Engineer: The target is a DUF1834 family protein from a Deltaproteobacteria bacterium: MNYGFDDYEAAILQALASLNTGTGGYLKTLKGYAGELDEDAALDNFIRGFPGVLVEVSEATYDAATMPFYLEEATVNLLVGSRSYRSEKAARGGSTGAYTILKDLRRLLLGKTLGLEIRPLQLVRQVKMTGLSPRAAKTAIYLAEYRLKNDYIAEEV

The starting minibinder is: SGFRIEKRVDAEGMKILFTFDSETNKIRIRIRGPKKSPKARKIRRKAQNEFFQAVEERKEEEARQ

Computed backbone of the complex, before any changes:
Amino acid sequence: MNYGFDDYEAAILQALASLNTGTGGYLKTLKGYAGELDEDAALDNFIRGFPGVLVEVSEATYDAATMPFYLEEATVNLLVGSRSYRSEKAARGGSTGAYTILKDLRRLLLGKTLGLEIRPLQLVRQVKMTGLSPRAAKTAIYLAEYRLKNDYIAEEV
Amino acid sequence: SGFRIEKRVDAEGMKILFTFDSETNKIRIRIRGPKKSPKARKIRRKAQNEFFQAVEERKEEEARQ
């Protein structure tokens, strides 16, 4: 299929929609990444919206064996955050903590096609974000990376 | 011998890097910045199609050697 990165982002956000507070879930923030890690003011705004998830599709590779048919491998990054007034450990371990969020992401995304003509999503890695601002004290912020594979068909020019 | 092609787009606050490396035979697209506006989508789609075509034309040209 000839999907754009924005199509993937929208499908991922829809697949996670049940986690949003507006639908009875627990995430205060569920949206596309808009540079929240670029500066302290943007990071503060993200932390205020914890527990939260930000989604970005920023990169893909295409095996150019024979035009117009390619295997597209897109990188899906989810930035996961939670906060506790007690500690970072409590921020990751609580009932709406980062570990719970990461588990719910796996339940809703891993092995799914998200209503698209794609191969089932794969999980590449989950890593803790460190070295952020002191403003991230008593938070737990993780990056979850998924792989999206699509039998891509290039359009003629 | 091998070849590599790059194309950069900087428009609407969006930065795109297109690359091709003949040794890996892979195209790579990296996008930073806002990409959802109708204008950004149109620019990306056009540039991507042009780049894929440019890679194919270059591969055909090299194959004639």
């Amino acid at each position: 299929m000839n999907y754009g990165f924005d199509d993937y982002e929208a499908a991922i956000l829809q697949a996670l929609a049940s986690l949003n507070t507006g639908t009875g879930g627990y995430l205060k923030t569920l949206k596309g990444y808009a540079g929240e890690l670029d500066e302290d003011a943007a990071l503060d705004n993200f932390i205020r919206g914890f527990p939260g998830v930000l989604v970005e599709v920023s990169e893909a590779t295409y095996d150019a064996a024979t035009m117009p048919f390619y295997l597209e491998e897109a990188t899906v990054n989810l930035l996961v955050g939670s906060r506790s007034y007690r500690s970072e450990k409590a921020a990751r371990g609580g009932s709406t903590g980062a570990y719970t969020i990461l588990k719910d992401l796996r339940r809703l995304l891993l092995g799914k096609t998200l209503g698209l003509e794609i191969r089932p999503l794969q999980l590449v890695r989950q890593v803790k974000m460190t070295g952020l601002s002191p403003r991230a004290a008593k938070t737990a912020i993780y990056l979850a990376e998924y792989r999206l594979k699509n039998d891509y068909i290039a359009e003629e020019v | 011998s091998g070849f590599r092609i790059e194309k950069r787009v900087d428009a609407e606050g969006m930065k795109i890097l297109f690359t091709f490396d003949s040794e890996t035979n892979k195209i790579r697209i990296r996008i930073r910045g806002p990409k959802k506006s109708p204008k950004a989508r149109k620019i990306r789609r056009k540039a991507q199609n042009e780049f894929f075509q440019a890679v194919e034309e270059r591969k055909e040209e090299e194959a004639r050697q």

Analyst: All structures here are models, and the effects on binding are estimates that no experiment has tested.

Engineer: Tighter or looser binding after F52A?

Analyst: Much looser, by prediction. F52, on the binder's helix, rests against the target's Y62, Y70 and Y152. With alanine there, no reliable binding pose emerges. The large ring probably anchors the helix among those tyrosines, which a methyl group cannot do.

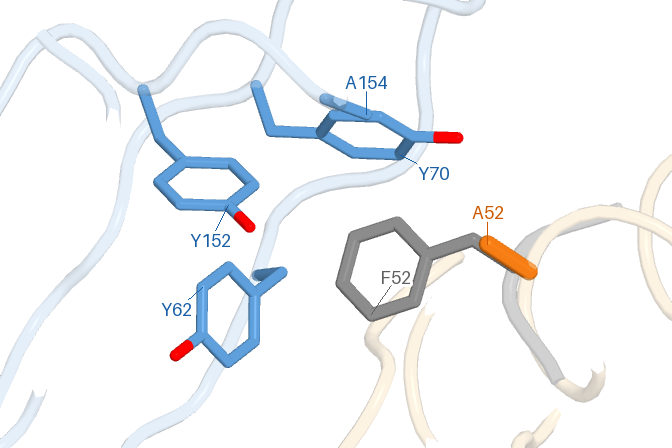
F52A laid onto the starting pose near target Y62, Y70 and Y152, with the old side chain gray, the new one orange and target residues blue. The close-ups each come from a single predicted structure, whose polar contacts are dashed; only those that persist from model to model count as bonds in the text.

Engineer: Does I27M cost us anything in binding?

Analyst: Yes, predicted binding drops. I27 lies in the binder's third strand, pairing its backbone with target Y62 and touching Y62 and A64. Methionine keeps the pairing but trades A64 for Y70, and binder N25 and K59 lose hydrogen bonds to A64's backbone. The longer, unbranched chain may unsettle this end of the strand.

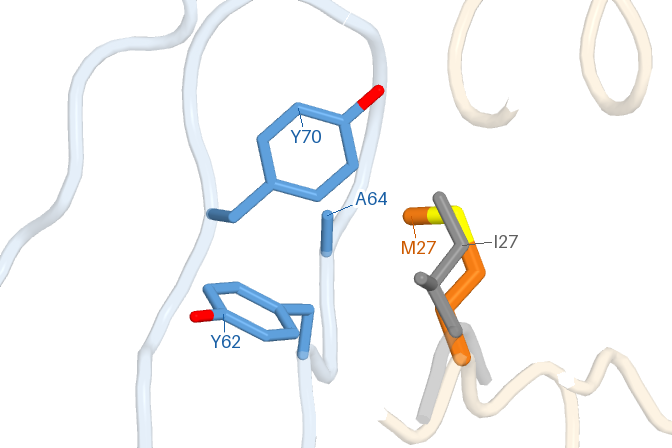
I27M with target Y62, A64 and Y70.

Engineer: Could I27R+R28Q+R30V give the binder a tighter hold?

Analyst: No, the predicted hold is far looser, with no dependable pose. This mutant puts a charge at nonpolar position 27 and removes the salt bridges from binder R28 and R30 to target E59. Either could hurt, and their effects can't be separated here.

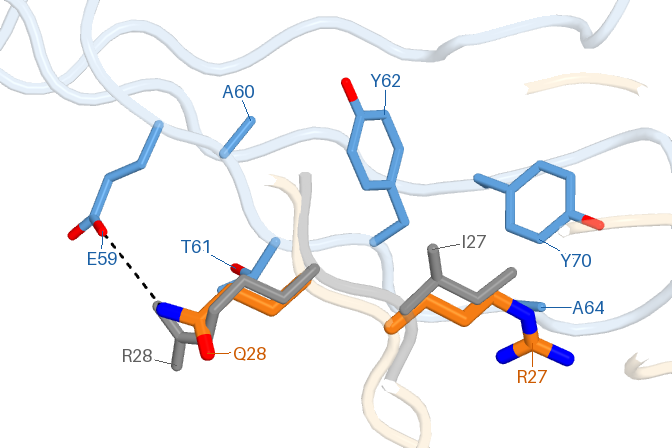
I27R and R28Q beside the target strand from E59 to Y62.

Engineer: Does I31Y+K35Y+R41K retain, exceed or fall short of the incumbent's binding?

Analyst: It falls short in the model. Binder Y35, in a loop, gains contacts with target F5, D6 and E9, and K41 preserves the salt bridge to D6. But binder Y31, while still touching F5, lacks isoleucine's backbone hydrogen bond to target S58. Disrupted strand pairing may outweigh the gains.

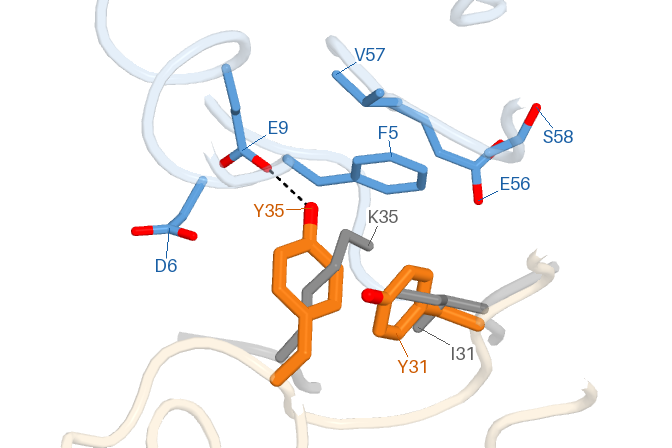
I31Y and K35Y with target F5, D6, E9 and S58.

Engineer: Which direction does affinity move with I27V+R28M+K59R?

Analyst: Downward, as computed. On the binder's strand, the smaller V27 no longer reaches target A64, and neutral M28 gives up the salt bridge to target E59. Binder R59 adds packing against target A64 and M67, apparently too little to compensate.

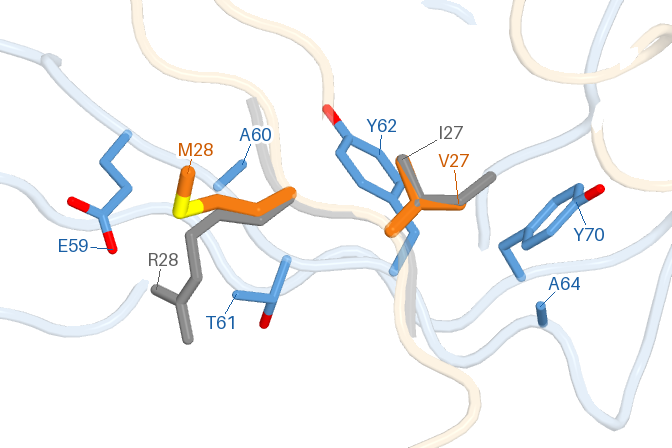
I27V and R28M with target E59, T61, Y62 and A64.

Engineer: Is I31L+R41N+K59E better, worse or a tie?

Analyst: A predicted tie, so the starting design stays. Binder L31 keeps isoleucine's contacts with target F5 and S58. Binder N41 loses the salt bridge to target D6, and binder E59 only grazes target A64. New contacts, including a bridge from binder R45 to target D7, may offset those losses.

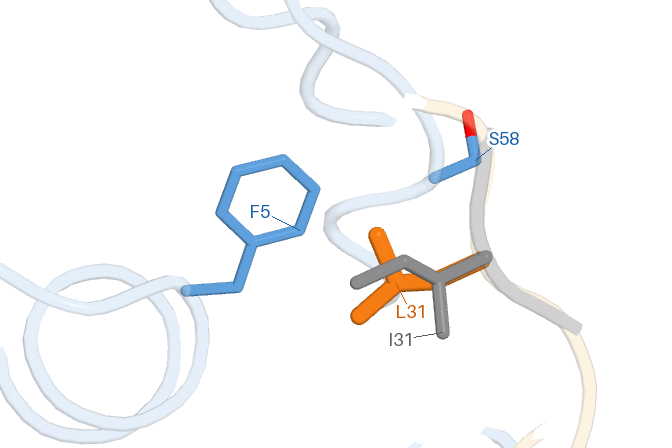
I31L with target F5 and S58.

Engineer: Tighter or looser after R28T+K42Q+F52I?

Analyst: Far looser in the prediction, which finds no convincing pose. Binder K42 has no stable target contact to lose, while R28T removes a charge facing target E59. Given the alanine result, I suspect the loss of F52's ring most, though this mutant doesn't isolate it.

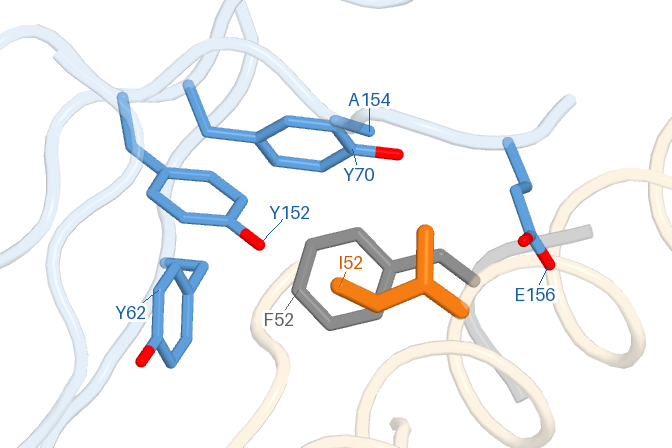
F52I with target Y62, Y70 and Y152.

Engineer: Does R28T+I29V cost us any binding?

Analyst: No, it gains predicted binding and becomes the incumbent. Binder T28 still lies against target E59 and T61, without a salt bridge. Binder V29 lets go of target F5 but keeps its contact with Y62 and backbone bond to A60. Binder K35 now bridges to target E9 and bonds to V57's backbone. Small, beta-branched residues suit strands and may seat this one better. The result also points away from R28T as the previous mutant's problem.

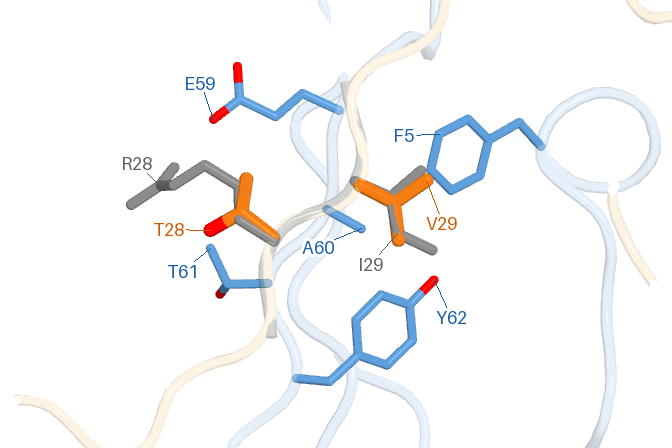
R28T and I29V with target F5, E59, A60, T61 and Y62.

Engineer: Could E56H tighten the hold?

Analyst: Yes, the modelled hold is tighter, and H56 carries forward. Both residues sit on the binder's helix against target M67, and a mostly neutral ring plausibly suits methionine better than a carboxylate does. Binder F20 also picks up target A64, although binder N25 and R41 each give up some contact.

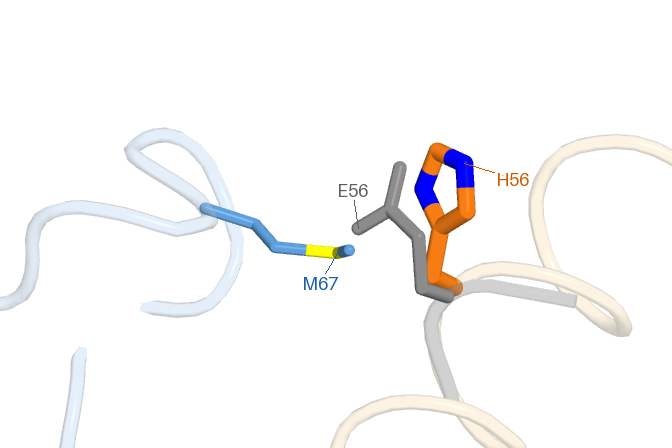
E56H with target M67.

Engineer: Does N25R+R44F retain, exceed or fall short of the incumbent?

Analyst: It is predicted to fall far short. Binder R25 keeps the backbone bond to target A64, but its packing shifts to A65. On the helix, binder R44 lies against target F5 and hydrogen-bonds to Y62, whereas phenylalanine makes no lasting contact. Both changes could contribute.

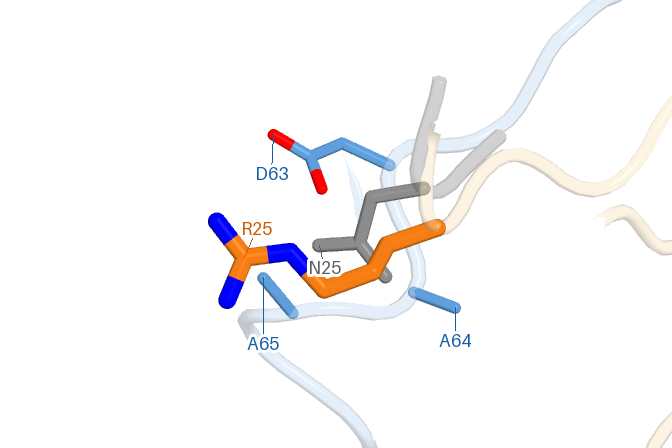
N25R with target D63, A64 and A65.

Engineer: Which way does affinity move with R44F+K46Q?

Analyst: Downward in the model, though less steeply. Binder position 46 stays clear of the target either way, so the likely cause is F44, which again loses arginine's contacts with target F5 and Y62. The milder drop suggests that N25R does additional harm in the previous mutant.

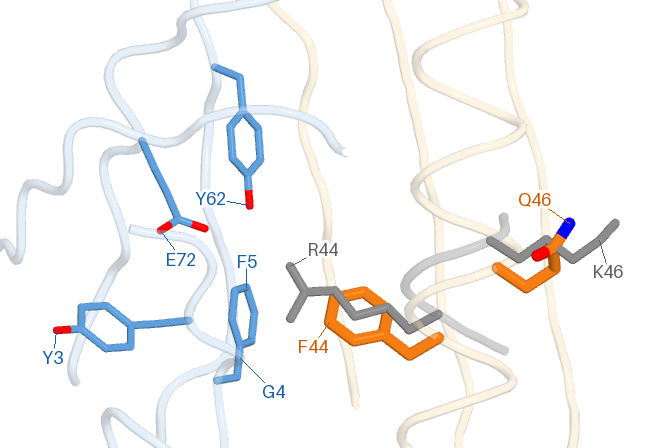
R44F and K46Q with target F5, Y62 and E72.

Engineer: How would you tag I31L alone: better, worse or tie?

Analyst: Worse, by prediction. Leucine, like isoleucine, touches target F5 and bonds to S58's backbone, and binder R41 even regains packing on target D6. The contacts don't explain the decline.

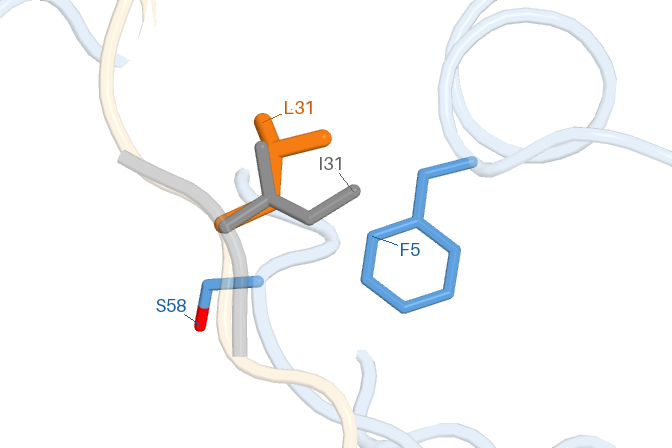
The single mutation I31L with target F5 and S58.

Engineer: Tighter or looser after K26Y+I31L+N49A?

Analyst: Tighter, as modelled, and this is the new incumbent. Binder K26 makes little contact, whereas Y26 leans on target D63. On the helix, binder A49 loses asparagine's hydrogen bond to target E155's backbone but packs against both E155 and V157. Binder R32 gains a salt bridge to target D38 and Q48 a hydrogen bond to target Y62, while binder F52 slips off Y152 and K35 loses its bridge to E9. Since I31L alone scores against the design, the benefit probably comes from the other mutations or the combination.

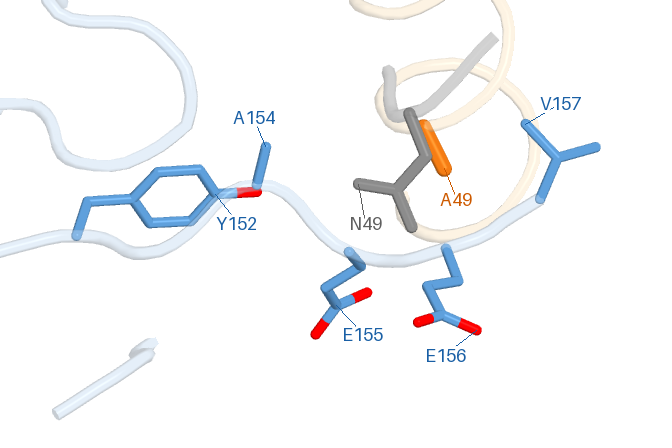
N49A with target Y152, E155 and V157.

Engineer: Does F20Y+R30K+Q48R cost us anything?

Analyst: Yes, the model loses binding. Binder R48 builds a polar network with target N2, Y3, E72 and Y152, but drops glutamine's bond to Y62. Binder K30 fails to keep the salt bridge to target E59, and binder Y20 and I27 draw away from target A64. New polar contacts must pay for displacing water, and may not make up for these losses.

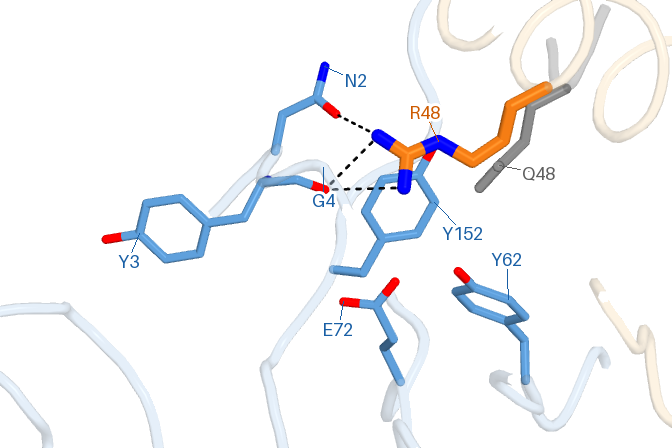
Q48R with target N2, Y3, Y62, E72 and Y152.

Engineer: Could T28V give a tighter hold?

Analyst: No, the predicted hold stays similar, so T28 remains. Both side chains rest on target T61 and have nearly the same shape, suggesting the hydroxyl matters little. Elsewhere, binder F52 recovers target Y152 while binder R32 loses its bridge to target D38.

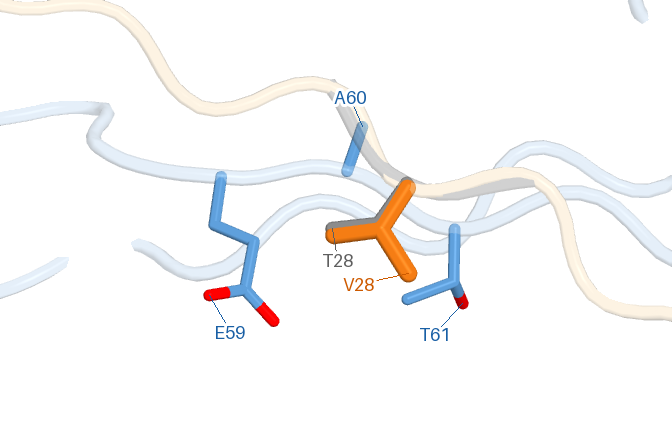
T28V with target E59, A60 and T61.

Engineer: Does V29I+K35L+A49R retain, exceed or fall short of the incumbent?

Analyst: It falls short in the prediction. Binder I29 reaches target F5 again, L35 adds contact with target D6, and R49 forms a salt bridge with target E155 while leaving V157. However, binder N25, I27 and Q48 lose contacts with target D63, A64 and Y62, respectively. The added bulk may shift the binder's seating.

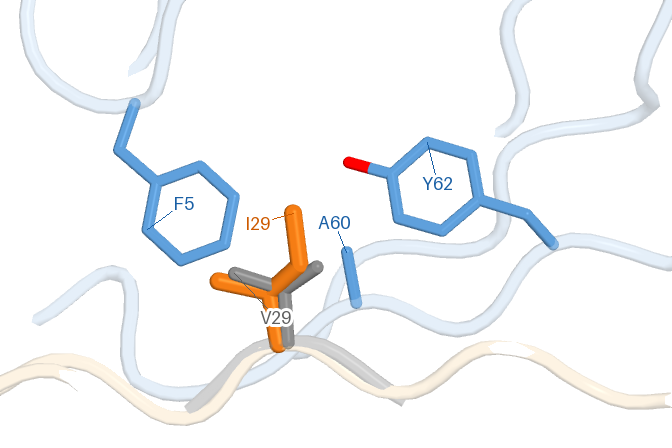
V29I with target F5, A60 and Y62.

Engineer: Which direction does affinity move with A49E+F52I?

Analyst: Sharply downward, as computed. Binder E49 brings a negative charge close to target E155 and no longer touches V157. Binder I52 loses target Y62, lying instead against M67, Y70 and A154. Charge repulsion and the missing ring are both plausible causes.

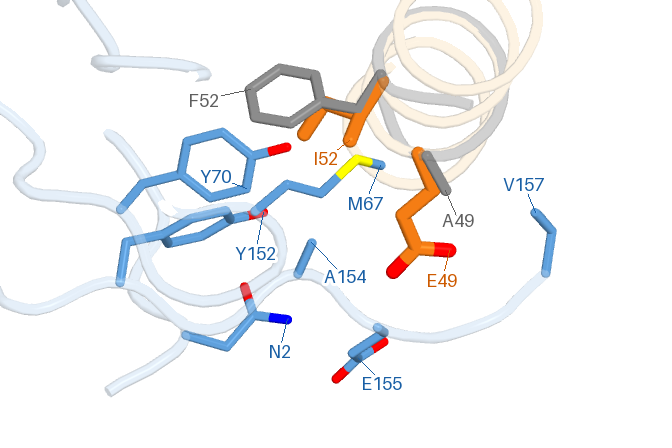
A49E and F52I with target M67, Y70, A154, E155 and V157.

Engineer: Which design is best overall?

Analyst: The one carrying K26Y+R28T+I29V+I31L+N49A+E56H, which is predicted to bind far better than the start: SGFRIEKRVDAEGMKILFTFDSETNYITVRLRGPKKSPKARKIRRKAQAEFFQAVHERKEEEARQ

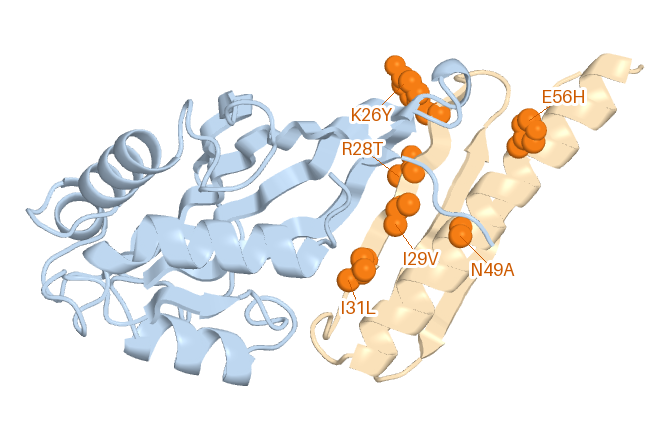
The final complex, with the target pale blue, the binder pale orange and side chains that differ from the start as orange spheres.

Engineer: What does this target want from a binder?

Analyst: The predictions favor a strand whose positions 25, 27, 29 and 31 pair backbones with target A64, Y62, A60 and S58. On that binder strand, they prefer asparagine at 25, isoleucine at 27, threonine or valine at 28, and arginine at 30 facing target E59. Tyrosine at 26, valine at 29 and leucine at 31 appear in the best design, but have support only in combination.

On the binder's helix, they favor phenylalanine at 52 against the target's tyrosines, since every mutant replacing it does far worse. They also favor arginine at 44 near target F5, glutamine at 48 for target Y62 and Y152, a small residue at 49 beside target E155 and V157, and histidine at 56 against target M67.

The models argue against methionine at binder position 27 and, less directly, against arginine at 25, aromatic rings at 31 or 44, and either charge at 49. Extra contacts appear to be a poor trade when they disturb the strand pairing or the fit around target Y62 and A64.